User: How can a nanobody grip a short helix that mixes greasy and polar side chains? The site belongs to an AraC family transcriptional regulator from Hydrogenophaga sp. BPS33.

Target: MPSFSAFRLQSLMEGYDEVLEHRWEPRTFRDMHAQPFAAKAVVASGEMWLTVGDLTRQLRAGDSFEIERDVPYAERYGAEGAVCWVARRHG

Starting nanobody: QVQLQESGGGLVQPGGSLRLSCIASGRVTDDLDFGWFRQVPGKERTFVSGIAWGSPVIYYVNSVKGRFTISRDRAKNTVYLQMNSLKPEDTAVYYCAAKDTATGRRYWGQGTQVTVSS

Reply: It must cover the hydrophobic groups without stranding polar ones. All structures and binding effects here are computed, not observed, and numbering is sequential along each chain.

The target offers Ser5, Ala6, Leu9, Gln10, Leu12, Met13 and Glu14 on the helix, with Pro2, Gly15 and Tyr16 in flanking loops. The nanobody meets it with Asp33 in CDR1, framework Phe37 and Phe47, Val57 and Tyr59 in CDR2, and Lys99 and Arg106 in CDR3.

User: Any binding benefit from D33Y with G35F?

Reply: None; they are a large predicted liability. Binder Asp33 rests against target Leu9 and Gly35 grazes Met13, but the variant has no reliable pose. Two added rings may crowd the helix.

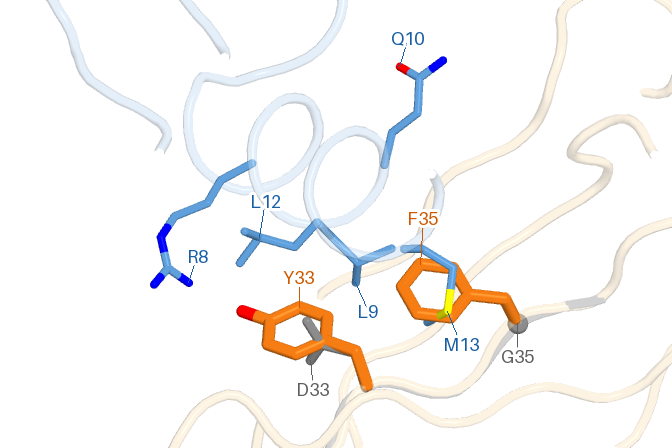
D33Y and G35F overlaid on the earlier pose near Leu9 and Met13, with old side chains gray, new ones orange and target residues blue. Only one of the repeated predictions is pictured each time, with dashes for its possible hydrogen bonds; a bond that most other predictions lack is treated as absent in the text.

User: Is the variant with F34L and CDR2's P56D worth pursuing?

Reply: Yes, it is predicted to bind better and becomes the incumbent. Position 34 still skims target Met13, and 56 makes no lasting contact. Binder Phe47 gains target Leu9, perhaps through an indirect adjustment, but neither mutation can be credited alone.

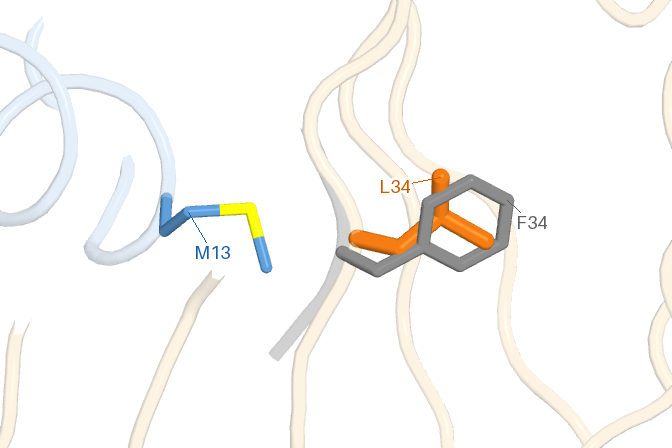
F34L beside target Met13.

User: Does R106Y compromise binding relative to the incumbent?

Reply: Yes, severely in the prediction, leaving no dependable pose. Binder Arg106 hydrogen-bonds to the backbone of target Met13, and a rigid tyrosine probably cannot reproduce that reach and geometry.

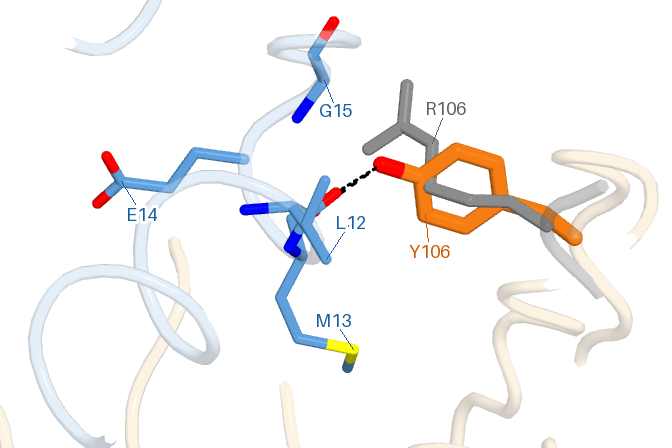
R106Y near target Leu12 through Gly15.

User: Any gain from L34H with G50Q?

Reply: None; predicted binding is far worse. Binder Leu34 and CDR2's Gly50 lightly touch target Met13 and Leu9, respectively, and the variant has no convincing placement. Polar groups may be unwelcome near that greasy pair.

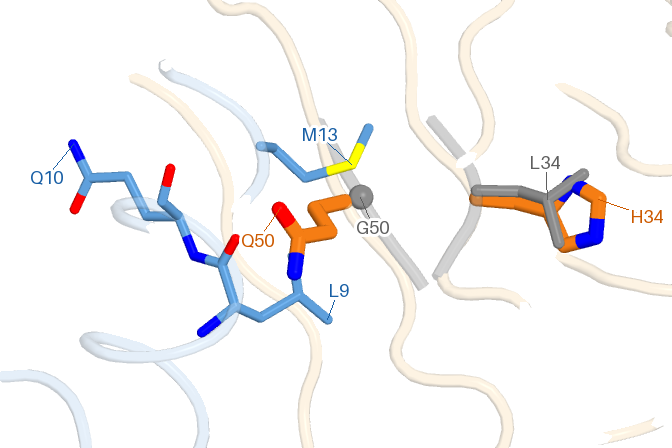
G50Q and L34H overlaid on the earlier pose near target Leu9, Gln10 and Met13.

User: Is L34N with I58L worth taking further?

Reply: No, it is expected to bind far worse. Both positions remain marginal contacts, but binder Phe47 and Val57 lose target Leu9, and Tyr59 loses Ala6. Binder Ala52 picks up Leu9, apparently too little compensation.

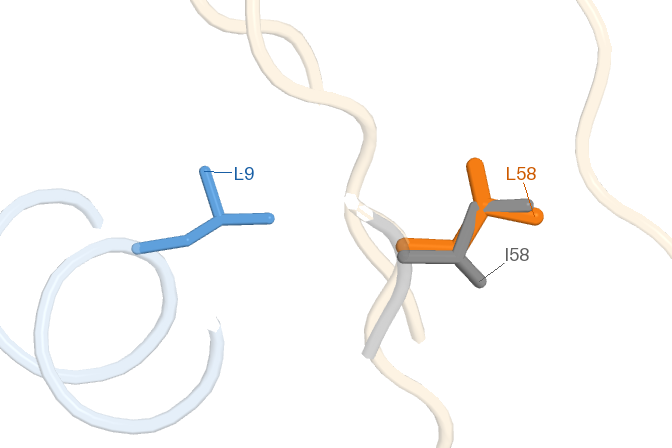
I58L beside target Leu9.

User: Do L34M and R106M compromise binding?

Reply: Yes, the prediction is worse. Binder Met34 grazes target Met13 as leucine does, while Met106, lacking a side-chain donor, loses the hydrogen bond to its backbone. Target Leu9 again trades Phe47 and Val57 for Ala52. The result fits a need for arginine's donors.

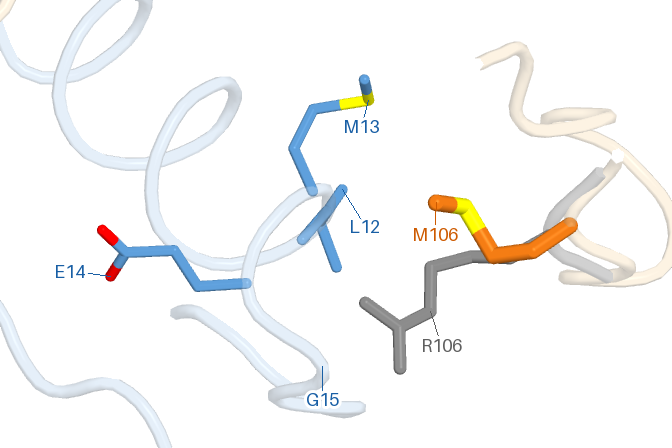
R106M near target Leu12 through Gly15.

User: Any benefit from L34I with G35S?

Reply: None; they are a major computed liability. Both binder positions border target Met13 in the incumbent, and no trustworthy pose remains. Even serine may be too large at 35, though isoleucine could contribute.

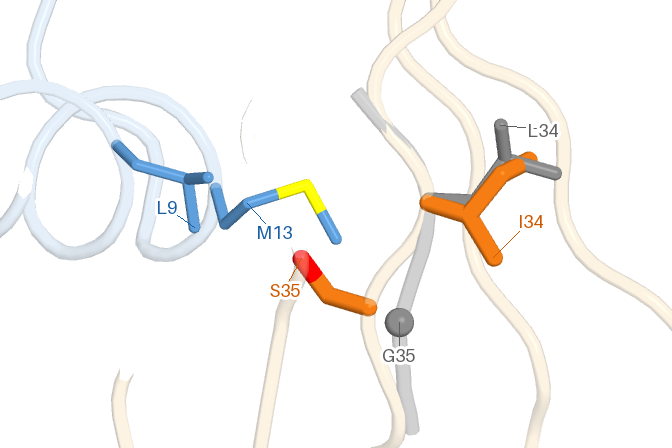
G35S and L34I overlaid on the earlier pose near target Leu9 and Met13.

User: Is the L34V and V57M variant promising?

Reply: No, modelled binding is much worse, without a settled pose. Binder Val57 fits against target Ser5 and Leu9, where methionine may be too long. Shortening 34 could matter too.

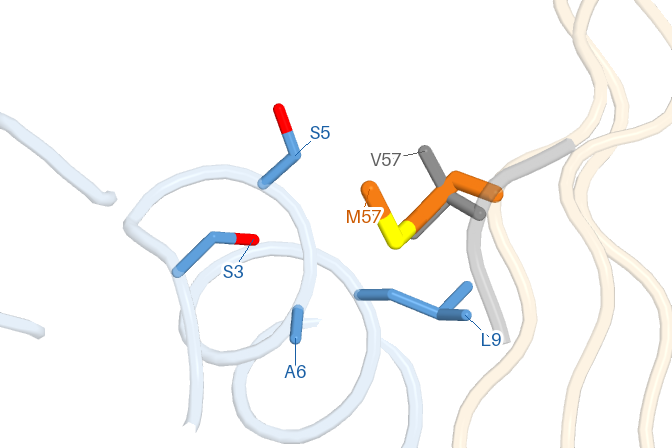
V57M near target Ser5, Ala6 and Leu9.

User: Does K99F weaken binding?

Reply: Yes, as predicted. Binder Lys99 both lies against target Leu12 and hydrogen-bonds to its backbone; phenylalanine keeps only the packing. Arg106 takes up a bond there, but Phe47 loses target Leu9. Lysine's combination of hydrocarbon stem and donor tip seems valuable.

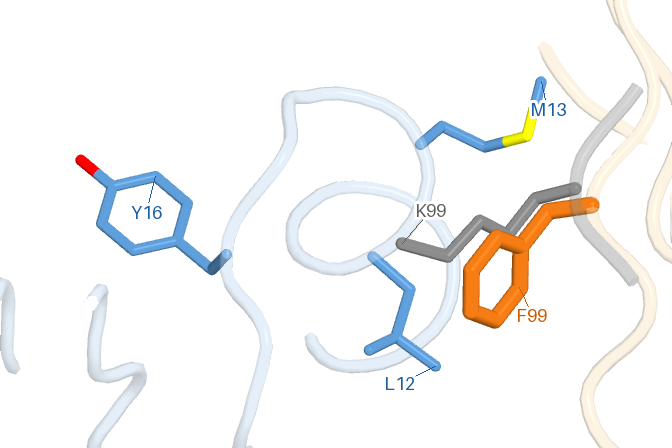
K99F near target Leu12, Met13 and Tyr16.

User: Any benefit from G35L with Y59V?

Reply: None; predicted binding falls sharply, and the pose is uncertain. Binder Tyr59 contacts target Ala6 and hydrogen-bonds to Gln10, a bond valine's side chain cannot make. Leucine at 35 may also crowd Met13.

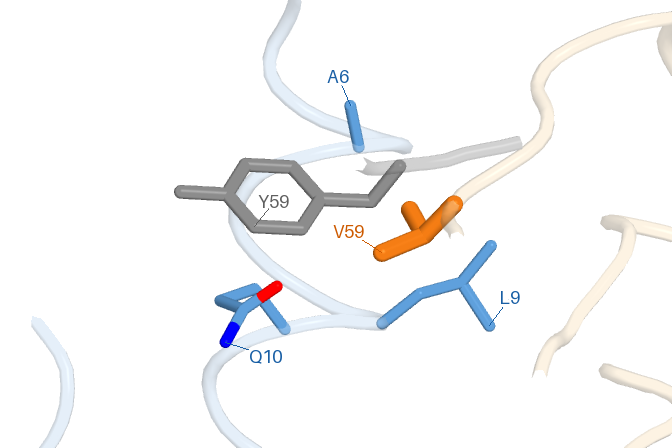
Y59V near target Ala6, Leu9 and Gln10.

User: Is the D33L variant worth pursuing?

Reply: Yes, it is predicted to bind better and becomes the incumbent. Binder Asp33 reaches only target Leu9, whereas leucine covers Leu9, Leu12 and Met13. Replacing a charge with hydrocarbon plausibly suits this greasy patch, even though Phe47 loses Leu9.

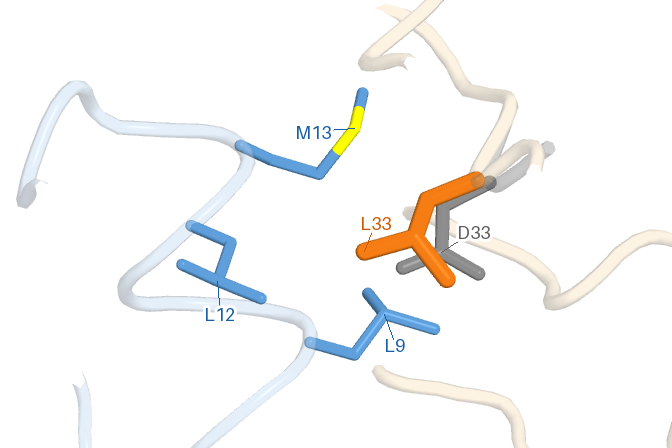
D33L against target Leu9, Leu12 and Met13.

User: Do I51L and V57Y compromise binding?

Reply: Yes, the computed result is worse. Binder position 51 still brushes target Leu9. Tyr57 keeps Ser5 and Leu9 and adds Ala6, including a backbone hydrogen bond. Elsewhere, gains outnumber losses, so the contacts don't explain the decline.

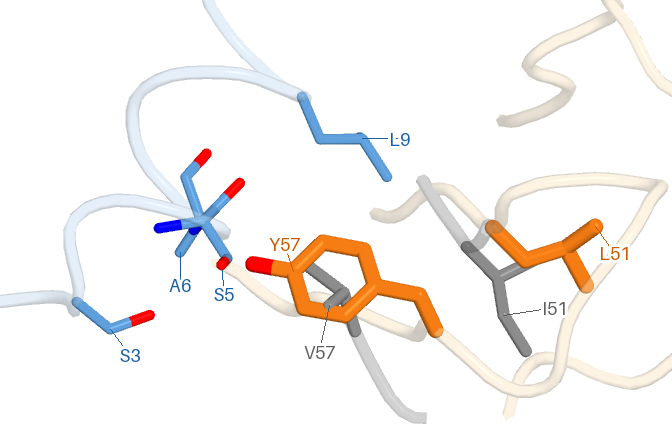
V57Y and I51L near target Ser5, Ala6 and Leu9.

User: Any advantage in L33Y with G50V?

Reply: None; they carry a heavy predicted penalty and yield no credible pose. Tyrosine may fit the target's hydrophobic patch less well than binder Leu33, and valine adds bulk near target Leu9.

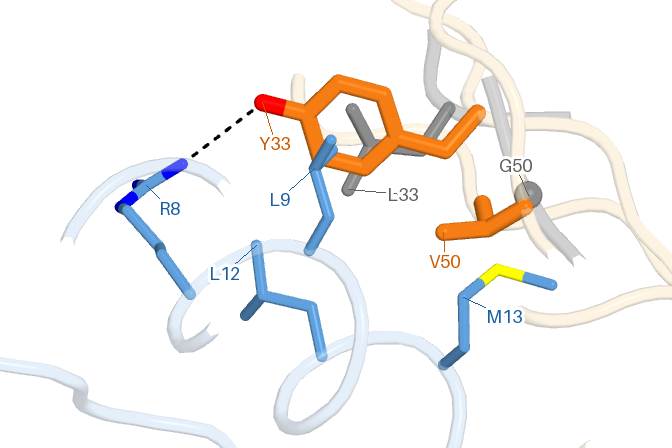
L33Y and G50V near target Leu9, Leu12 and Met13.

User: Is G50E with V57I worth keeping?

Reply: No, it is modelled to bind far worse, with no reliable placement. Isoleucine only modestly enlarges the binder side chain facing target Ser5 and Leu9, so bulk and charge at 50, beside Leu9, are the likelier problem.

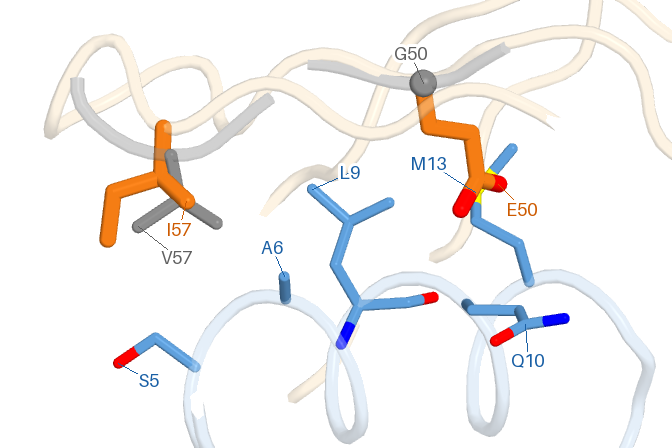
V57I and G50E overlaid on the earlier pose near target Ser5, Leu9 and Met13.

User: Do V57T and Y59R compromise binding?

Reply: No, they are a predicted improvement and form the new incumbent. Binder Thr57 keeps valine's contacts with target Ser5 and Leu9. Arg59 keeps tyrosine's with Pro2, Ala6 and Gln10, including the Gln10 hydrogen bond. Binder Phe37 gains Glu14, Phe47 regains Leu9, and Lys99 adds Met13. The helix may seat better, although the V57Y variant shows those gains too.

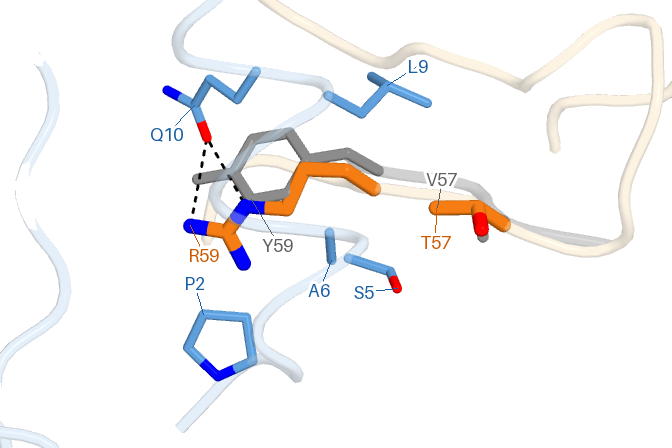
Y59R and V57T near target Pro2, Ser5, Ala6, Leu9 and Gln10.

User: Any benefit from L34I with I51V?

Reply: No predicted benefit or harm, so the incumbent stays. These conservative binder swaps keep their glancing contacts with target Met13 and Leu9. Tolerance of Ile34 here casts suspicion on G35S in the earlier pairing, although the background differs.

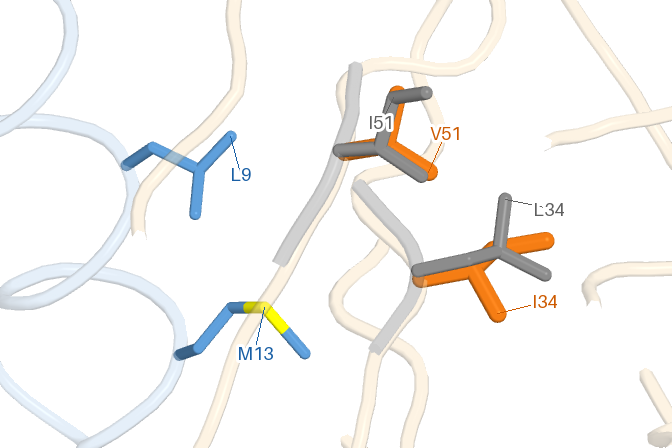
L34I and I51V near target Leu9 and Met13.

User: Is the L34R and A52Y variant worth pursuing?

Reply: No, it is expected to bind far worse. Binder positions 34 and 52 still only skim target Met13 and Leu9, while Lys99 loses its packing against Leu12 and Met13. The larger residues may disturb neighbouring loops.

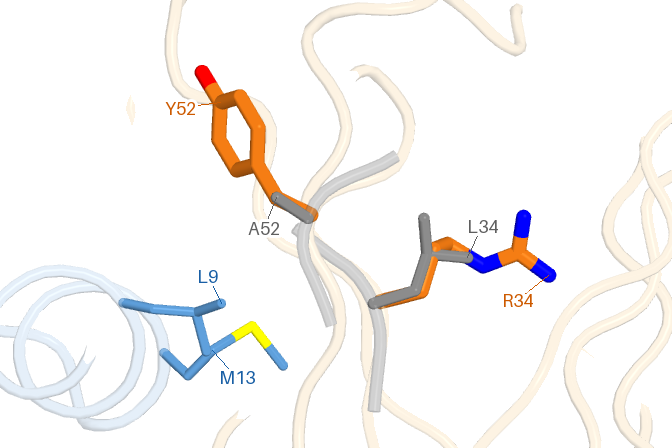
A52Y and L34R near target Leu9 and Met13.

User: Which design comes out best?

Reply: The one carrying D33L, F34L, P56D, V57T and Y59R, with a confident modelled interface and far better predicted binding than the start.

Final nanobody: QVQLQESGGGLVQPGGSLRLSCIASGRVTDDLLLGWFRQVPGKERTFVSGIAWGSDTIRYVNSVKGRFTISRDRAKNTVYLQMNSLKPEDTAVYYCAAKDTATGRRYWGQGTQVTVSS

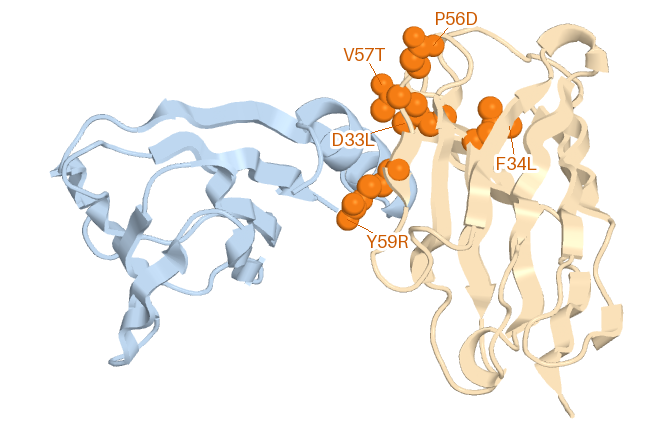
The final complex, with the target pale blue, the binder pale orange and side chains differing from the start as orange spheres.

User: What does this target want from a binder?

Reply: The predictions favor a hydrophobic centre edged with hydrogen-bond donors. Binder Leu33 covers target Leu9, Leu12 and Met13, while Phe37 and Phe47, never varied, together span Leu9, Gln10, Met13 and Glu14.

At one end, they favor compact threonine at binder position 57 together with a long donor, arginine, at 59 for target Gln10. At the other, binder Lys99 bonds to the backbone of Leu12 and Tyr16, and Arg106 to that of Met13 and Glu14.

Avoid losing those CDR3 donors, placing polar residues at 34, or adding bulk at 57, and keep the glycines at 35 and 50. Every variant replacing either glycine lacks a reliable pose, though the cautions at 34, 35, 50 and 57 all rest on paired mutations.